# A nanobody against an integron gene cassette protein

The surface this nanobody covers combines a helix, neighboring strands and loops, with acidic side chains scattered among nonpolar ones. It belongs to an integron gene cassette protein from Alphaproteobacteria. All structures and outcomes here come from computation, and none has been measured in the laboratory.

Target sequence: MADYYTHFSCLLDVGAPEIAARAVDLYLHLQDEDQESAEPQWHGFDVSRINEPGRSLLWIHSEDSGDVENVVAFVLRCAEEFDLTGLWGFTYSHSCSRPRIDAFGGGAQVLDLGARKSIGWMDAAHWLQAALQGIDPDE

Starting nanobody: QVQLVESGGALVQPGGSLRLSCAASGFTHPKYRVRWYRQAPGKEREWVAGMFVRLGKTSYEDSVKGRFTISRDDARNTVYLQMNSLKPEDTAVYYCNVISQYSYWGQGTQVTVSS

Numbering runs sequentially along each chain, without an antibody scheme. At the start, the binder's CDR1 loop pairs Arg35 with target Asp46 and Glu63. CDR2 lies against target Gln31, Asp32, Gln35 and Glu36, while CDR3 spans the helix near target Ala21 and the strand at target Arg49. Each trial changes binder residues in the current lead, the best design so far, and is judged against it.

## CDR1 and its neighboring loops

Q: Trial 1 changes His29 to Lys, Arg35 to Ser and Ser100 to Tyr. What happens?

A: The variant is far less likely to bind, by the model, and is set aside. It cannot be placed reliably, so its contacts are unknown. Serine cannot replace the salt bridges from Arg35 to target Asp46 and Glu63. Losing the His29 hydrogen bond to target Asp25, or crowding target Val24 and Leu28 with tyrosine, could also matter.

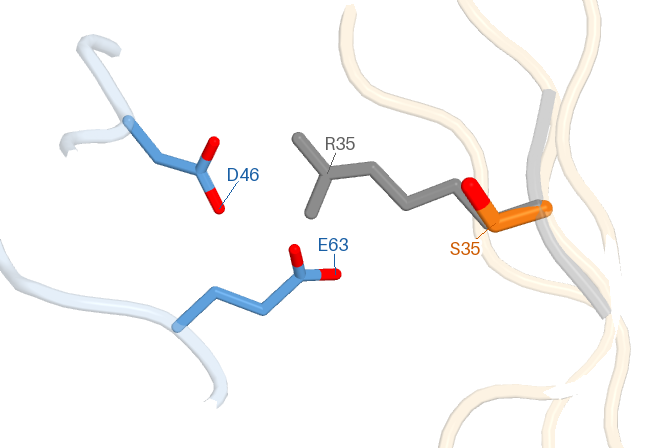
Arg35 (gray) to Ser (orange), laid onto the earlier pose, with target Asp46 and Glu63 (blue). Throughout, dashed lines are the polar contacts of just the one model drawn; the description keeps to bonds found in a majority of the models.

Q: Trial 2 changes Arg33 to Lys, Lys57 to Arg and Ser100 to Ala. How does it fare?

A: The combination is computed to be favorable and becomes the current lead. Arg33 only grazes target Gln31, whereas Lys33 hydrogen-bonds to target Tyr27 and Gln31 and forms salt bridges with Asp46 and Glu63. Arg57 rests on target Gln35 without the earlier backbone hydrogen bond, and position 100 stays in light contact. Lysine's fit beside the acids is a plausible cause, though no change is isolated.

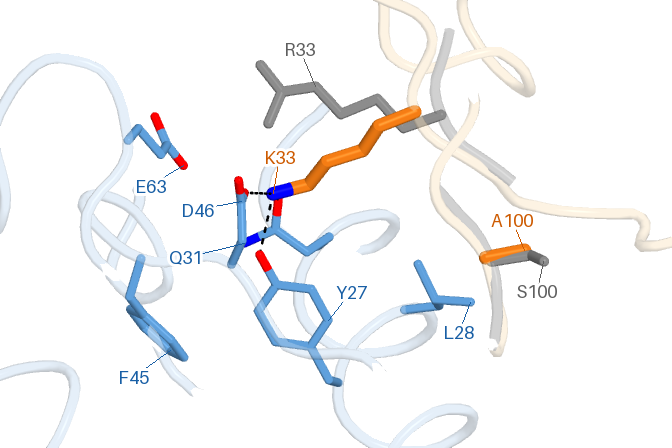
Arg33 to Lys and Ser100 to Ala, with target Tyr27, Leu28, Gln31, Asp46 and Glu63.

## CDR2, CDR3 and nearby positions

Q: What follows from Phe52 to Leu in trial 3?

A: This design is less likely to bind, by the model, so Phe52 stays. The CDR2 ring lies across target Gln31, Asp32 and Gln35, while leucine merely brushes Gln35. A broad, flat side chain seems to cover this helix face better.

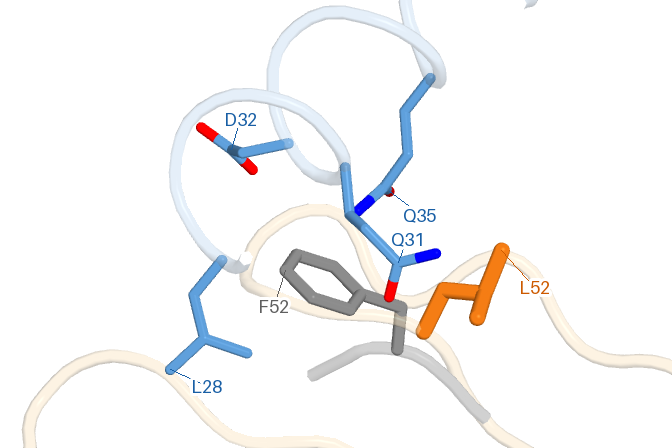
Phe52 to Leu, with target Leu28, Gln31, Asp32 and Gln35.

Q: Trial 4 changes Ile99 to Leu in CDR3. What is the effect?

A: The change is computed to be favorable and is carried forward. Isoleucine skims the target strand from Asp46 to Ser48, while leucine settles against Asp46. Moving the branch farther from the backbone probably improves the fit, even though binder Trp47 loses contact with target Asp64.

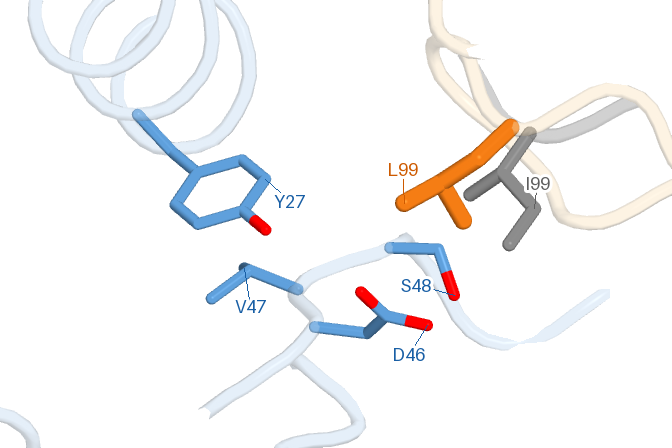
Ile99 to Leu, with target Tyr27, Asp46, Val47 and Ser48.

Q: Trial 5 pairs Arg35 to Lys with Tyr102 to Leu. How does it compare?

A: The pair is computed to be unfavorable and is dropped. Lys35 preserves the salt bridges to target Asp46 and Glu63. Leu102 still meets target Arg49 and Asn51 but misses Ile50, which tyrosine covers, and binder Gln101 stops packing against Arg49. Reduced CDR3 coverage may be responsible, although binder Asp62 also approaches the like charge of target Asp3.

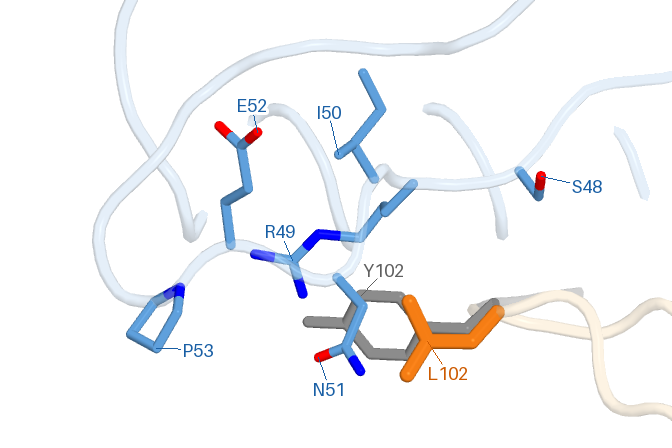
Tyr102 to Leu, with target Arg49, Ile50 and Asn51.

Q: What does Ala100 to Val do in trial 6?

A: By the model, the variant is less likely to bind, and alanine remains. Valine keeps faint contact with target Val24 and Leu28 but loses it with Val47 and Ser48. Its branched side chain may sit awkwardly where helix and strand meet.

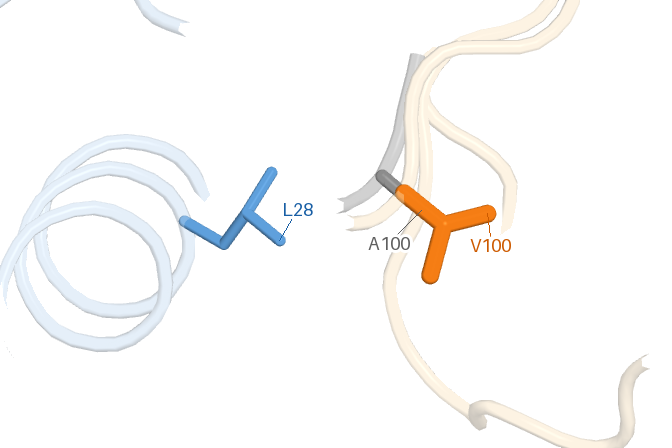
Ala100 to Val, with target Leu28.

Q: Trial 7 changes Val53 to Ile in CDR2. What is the result?

A: It is computed to be unfavorable, so valine stays. Neither residue touches the target consistently, but binder Lys31 loses its salt bridge to target Asp32, and binder Phe52 loses its packing there. The effect is presumably indirect, through a shift of the loops.

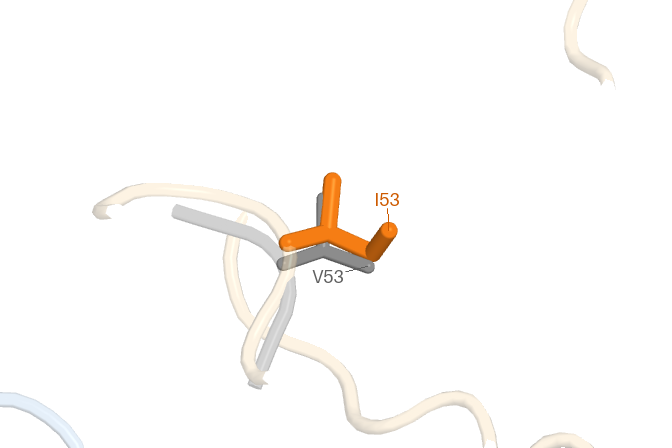
Val53 to Ile, with no target residue near enough to draw.

Q: How do Leu55 to Ile and Leu99 to Thr fare in trial 8?

A: The design is far less likely to bind, by the model, and both leucines stay. Ile55 keeps contact with target Gln35 but gives up Glu36, and the smaller, polar Thr99 no longer rests on target Asp46. Both new residues branch next to the backbone, which may limit their reach. Their shares of the loss cannot be separated.

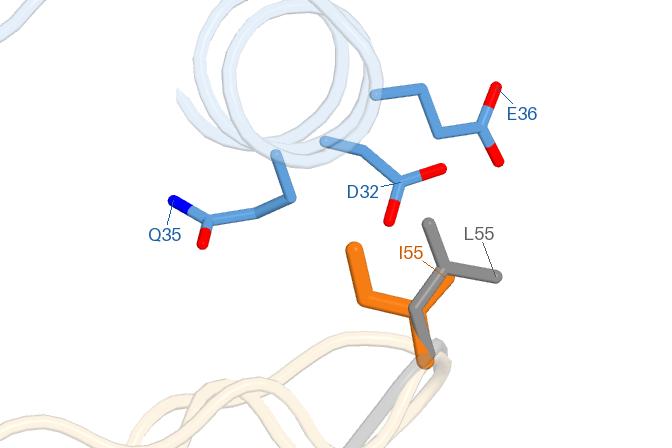
Leu55 to Ile, with target Asp32, Gln35 and Glu36.

Q: Trial 9 combines Tyr32 to Ala, Arg54 to Ile and Leu55 to Met. What happens?

A: The set is computed to be strongly unfavorable and is discarded. Ala32 loses a glancing contact with target Leu28, and Ile54 loses arginine's salt bridges to target Asp32 and Glu36. Met55 reaches target Asp32, but the binder's Lys31 salt bridge and Phe52 packing there disappear. Removing the tyrosine ring might also unsettle CDR1.

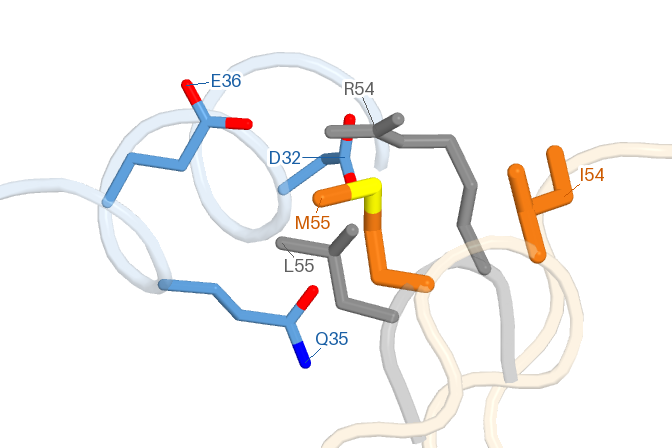
Leu55 to Met and Arg54 to Ile, with target Asp32, Gln35 and Glu36.

Q: What comes of Leu99 to Lys and Tyr102 to Trp in trial 10?

A: By the model, this variant is far less likely to bind, and the current lead stands. No dependable bound arrangement emerges, so contacts cannot explain it. Leu99 normally lies against target Asp46, and Tyr102 along target Arg49 to Asn51. Lysine may be costly to bury even beside an acid, or tryptophan may be too bulky.

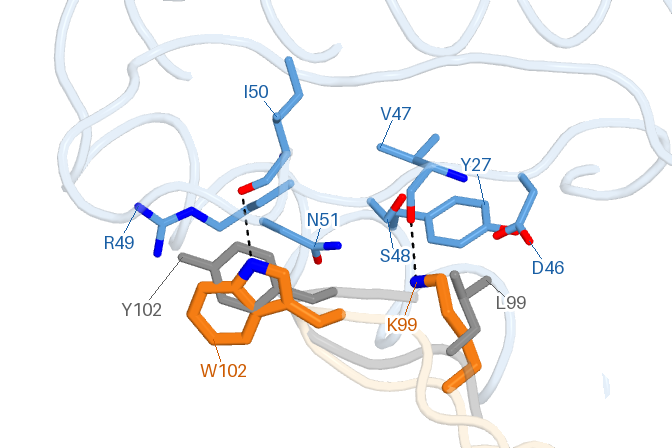
Tyr102 to Trp and Leu99 to Lys, with target Tyr27 and Asp46 through Asn51.

Q: Trial 11 changes Phe52 to Ile and Ser103 to Gln. How does it turn out?

A: The pair is computed to be unfavorable and is not kept. Gln103 gains a hydrogen bond to target His61, but Ile52 holds only target Gln35, giving up Gln31 and Asp32. Binder Arg54 and Leu55 also lose their links to target Glu36. Together with trial 3, this suggests that the ring matters.

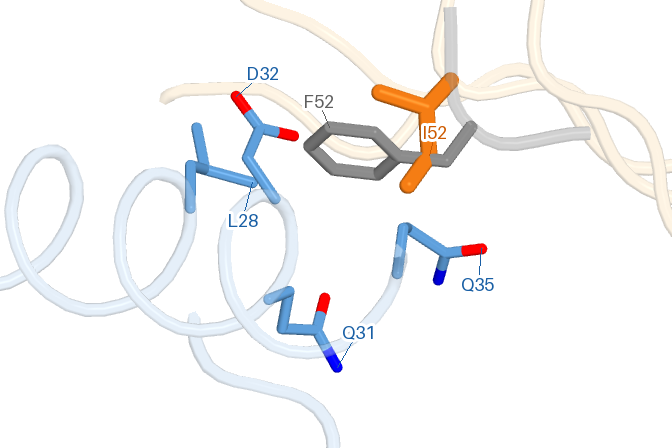
Phe52 to Ile, with target Leu28, Gln31, Asp32 and Gln35.

## Around the target helix

Q: Trial 12 changes Arg54 to Pro and Leu55 to Ser in CDR2. What is the effect?

A: The design is more likely to bind, by the model, and becomes the current lead. Pro54 gives up the salt bridges to target Asp32 and Glu36, and Ser55 lies against target Gln35 without reaching Glu36. These contacts do not explain the gain. Proline and a small polar neighbor may suit the turn of the loop.

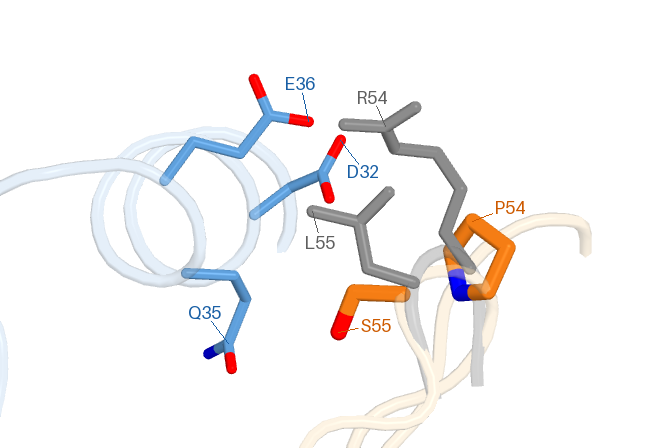
Leu55 to Ser and Arg54 to Pro, with target Asp32, Gln35 and Glu36.

Q: What does Val34 to Leu do in trial 13?

A: The change is computed to be about neutral, and valine is retained. Neither side chain makes lasting contact with the target. This CDR1 position probably faces into the nanobody, where either nonpolar residue fits.

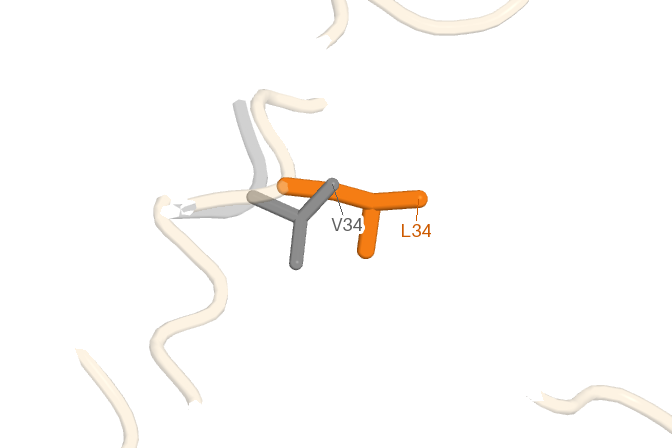
Val34 to Leu, with no target residue within drawing range.

Q: Trial 14 changes Lys31 to Gly and Arg35 to Gly. How does it compare?

A: It is computed to be strongly unfavorable and is dropped. In the current lead, Lys31 covers target Leu28 and pairs with Asp32, while Arg35 pairs with target Asp46. The variant has no trustworthy placement, but glycine supplies neither charge nor side-chain packing and may loosen CDR1.

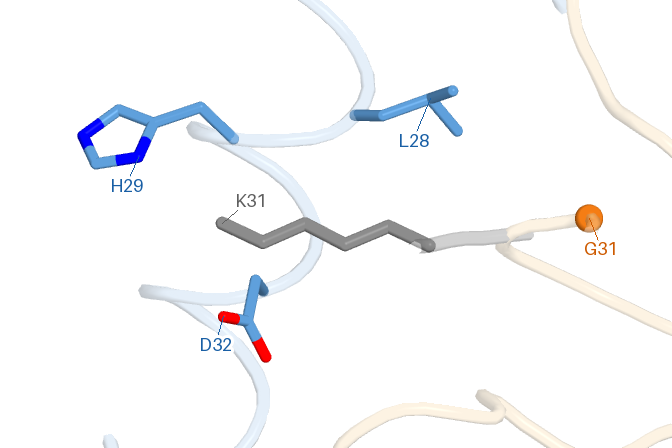
Lys31 to Gly, laid onto the earlier pose, with target Leu28, His29 and Asp32.

Q: What follows from Gln101 to Tyr in trial 15?

A: The variant is less likely to bind, by the model, so glutamine stays in CDR3. Tyrosine preserves the hydrogen bond to target Asp25 and the backbone pairing with target Arg49. It loses the bond to the backbone of target Ala21 and the packing against Arg49. A flexible amide apparently links helix and strand better than a rigid ring.

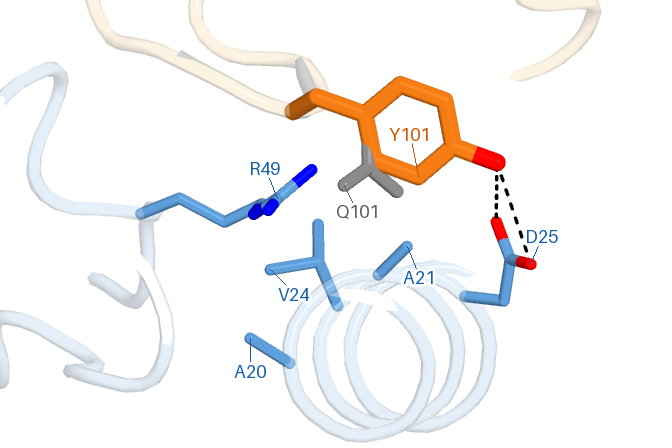
Gln101 to Tyr, with target Ala20, Ala21, Val24, Asp25 and Arg49.

## Across the helix and strands

Q: Trial 16 changes Arg57 to Asn and Ser103 to Asn. What happens?

A: The pair is computed to be favorable and joins the current lead. Asn57 keeps arginine's packing and hydrogen bond to the backbone of target Gln35 and adds a bond to its side chain. Binder Ser55 now hydrogen-bonds to Gln35 too. Asn103 rests against target Trp59, whereas serine only grazes target Ser48. Either site could supply the gain.

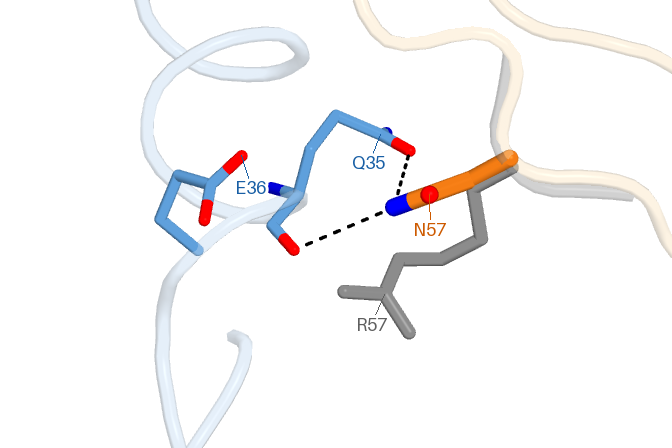
Arg57 to Asn, with target Gln35 and Glu36.

Q: How do Ala100 to Leu and Asn103 to Leu fare in trial 17?

A: By the model, the design is less likely to bind, and neither change is kept. Leu103 still meets target Trp59, while Leu100 gains no firm contact and loses alanine's light touch on target Ser48. The contacts explain little, though trial 6 also suggests that position 100 tolerates added bulk poorly.

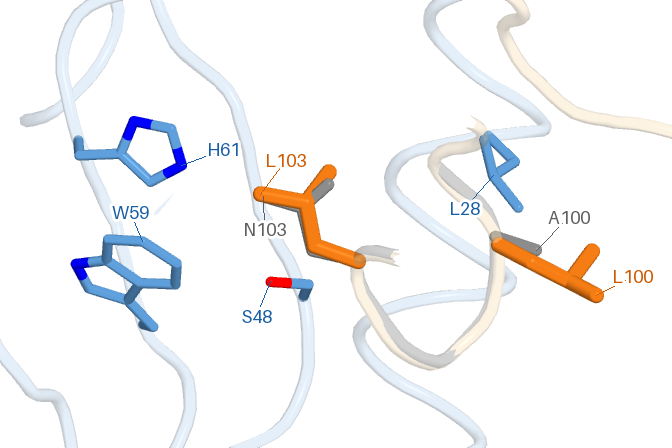
Asn103 to Leu and Ala100 to Leu, with target Leu28, Ser48, Trp59 and His61.

Q: Trial 18 changes Lys31 to Arg in CDR1. What is the result?

A: The variant is about as likely to bind, by the model, and lysine stays. Arginine preserves the packing against target Leu28 and the salt bridge to target Asp32. It adds contact with target His29, while the binder's own His29 loses its hydrogen bond to target Asp25. These differences may cancel.

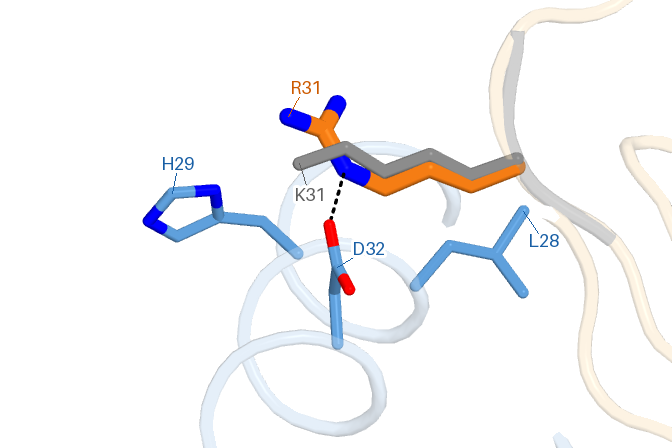
Lys31 to Arg, with target Leu28, His29 and Asp32.

## The whole interface

The best design overall comes from trial 16 and is far more likely to bind, by the model, than the starting nanobody. It carries Arg33 to Lys, Arg54 to Pro, Leu55 to Ser, Lys57 to Asn, Ile99 to Leu, Ser100 to Ala and Ser103 to Asn.

Final nanobody: QVQLVESGGALVQPGGSLRLSCAASGFTHPKYKVRWYRQAPGKEREWVAGMFVPSGNTSYEDSVKGRFTISRDDARNTVYLQMNSLKPEDTAVYYCNVLAQYNYWGQGTQVTVSS

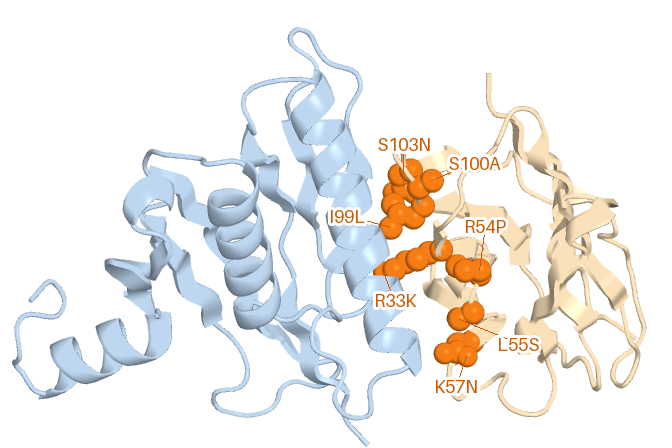
The final complex, with the target pale blue, the binder pale orange and side chains that differ from the start as orange spheres.

The predictions favor a positively charged CDR1 facing the target's acids: Lys33 and Arg35 toward target Asp46 and Glu63, and lysine or arginine at binder position 31 toward target Asp32. In CDR2 they favor the Phe52 ring against the helix, with small polar Ser55 and Asn57 bonding to target Gln35. Not every salt bridge is needed, since Pro54, introduced with Ser55, does well without one.

In CDR3 they favor Leu99 against target Asp46, a small residue at position 100, the Gln101 amide between helix and strand, Tyr102 over target Arg49 and Ile50, and Asn103 beside target Trp59.

Single changes argue against leucine at binder position 52, isoleucine at 53 or 99, valine at 100 and tyrosine at 101. With less certainty about the individual cause, the predictions for combined changes also advise against stripping positive charge from CDR1, replacing Tyr102, or putting a polar or charged side chain at position 99.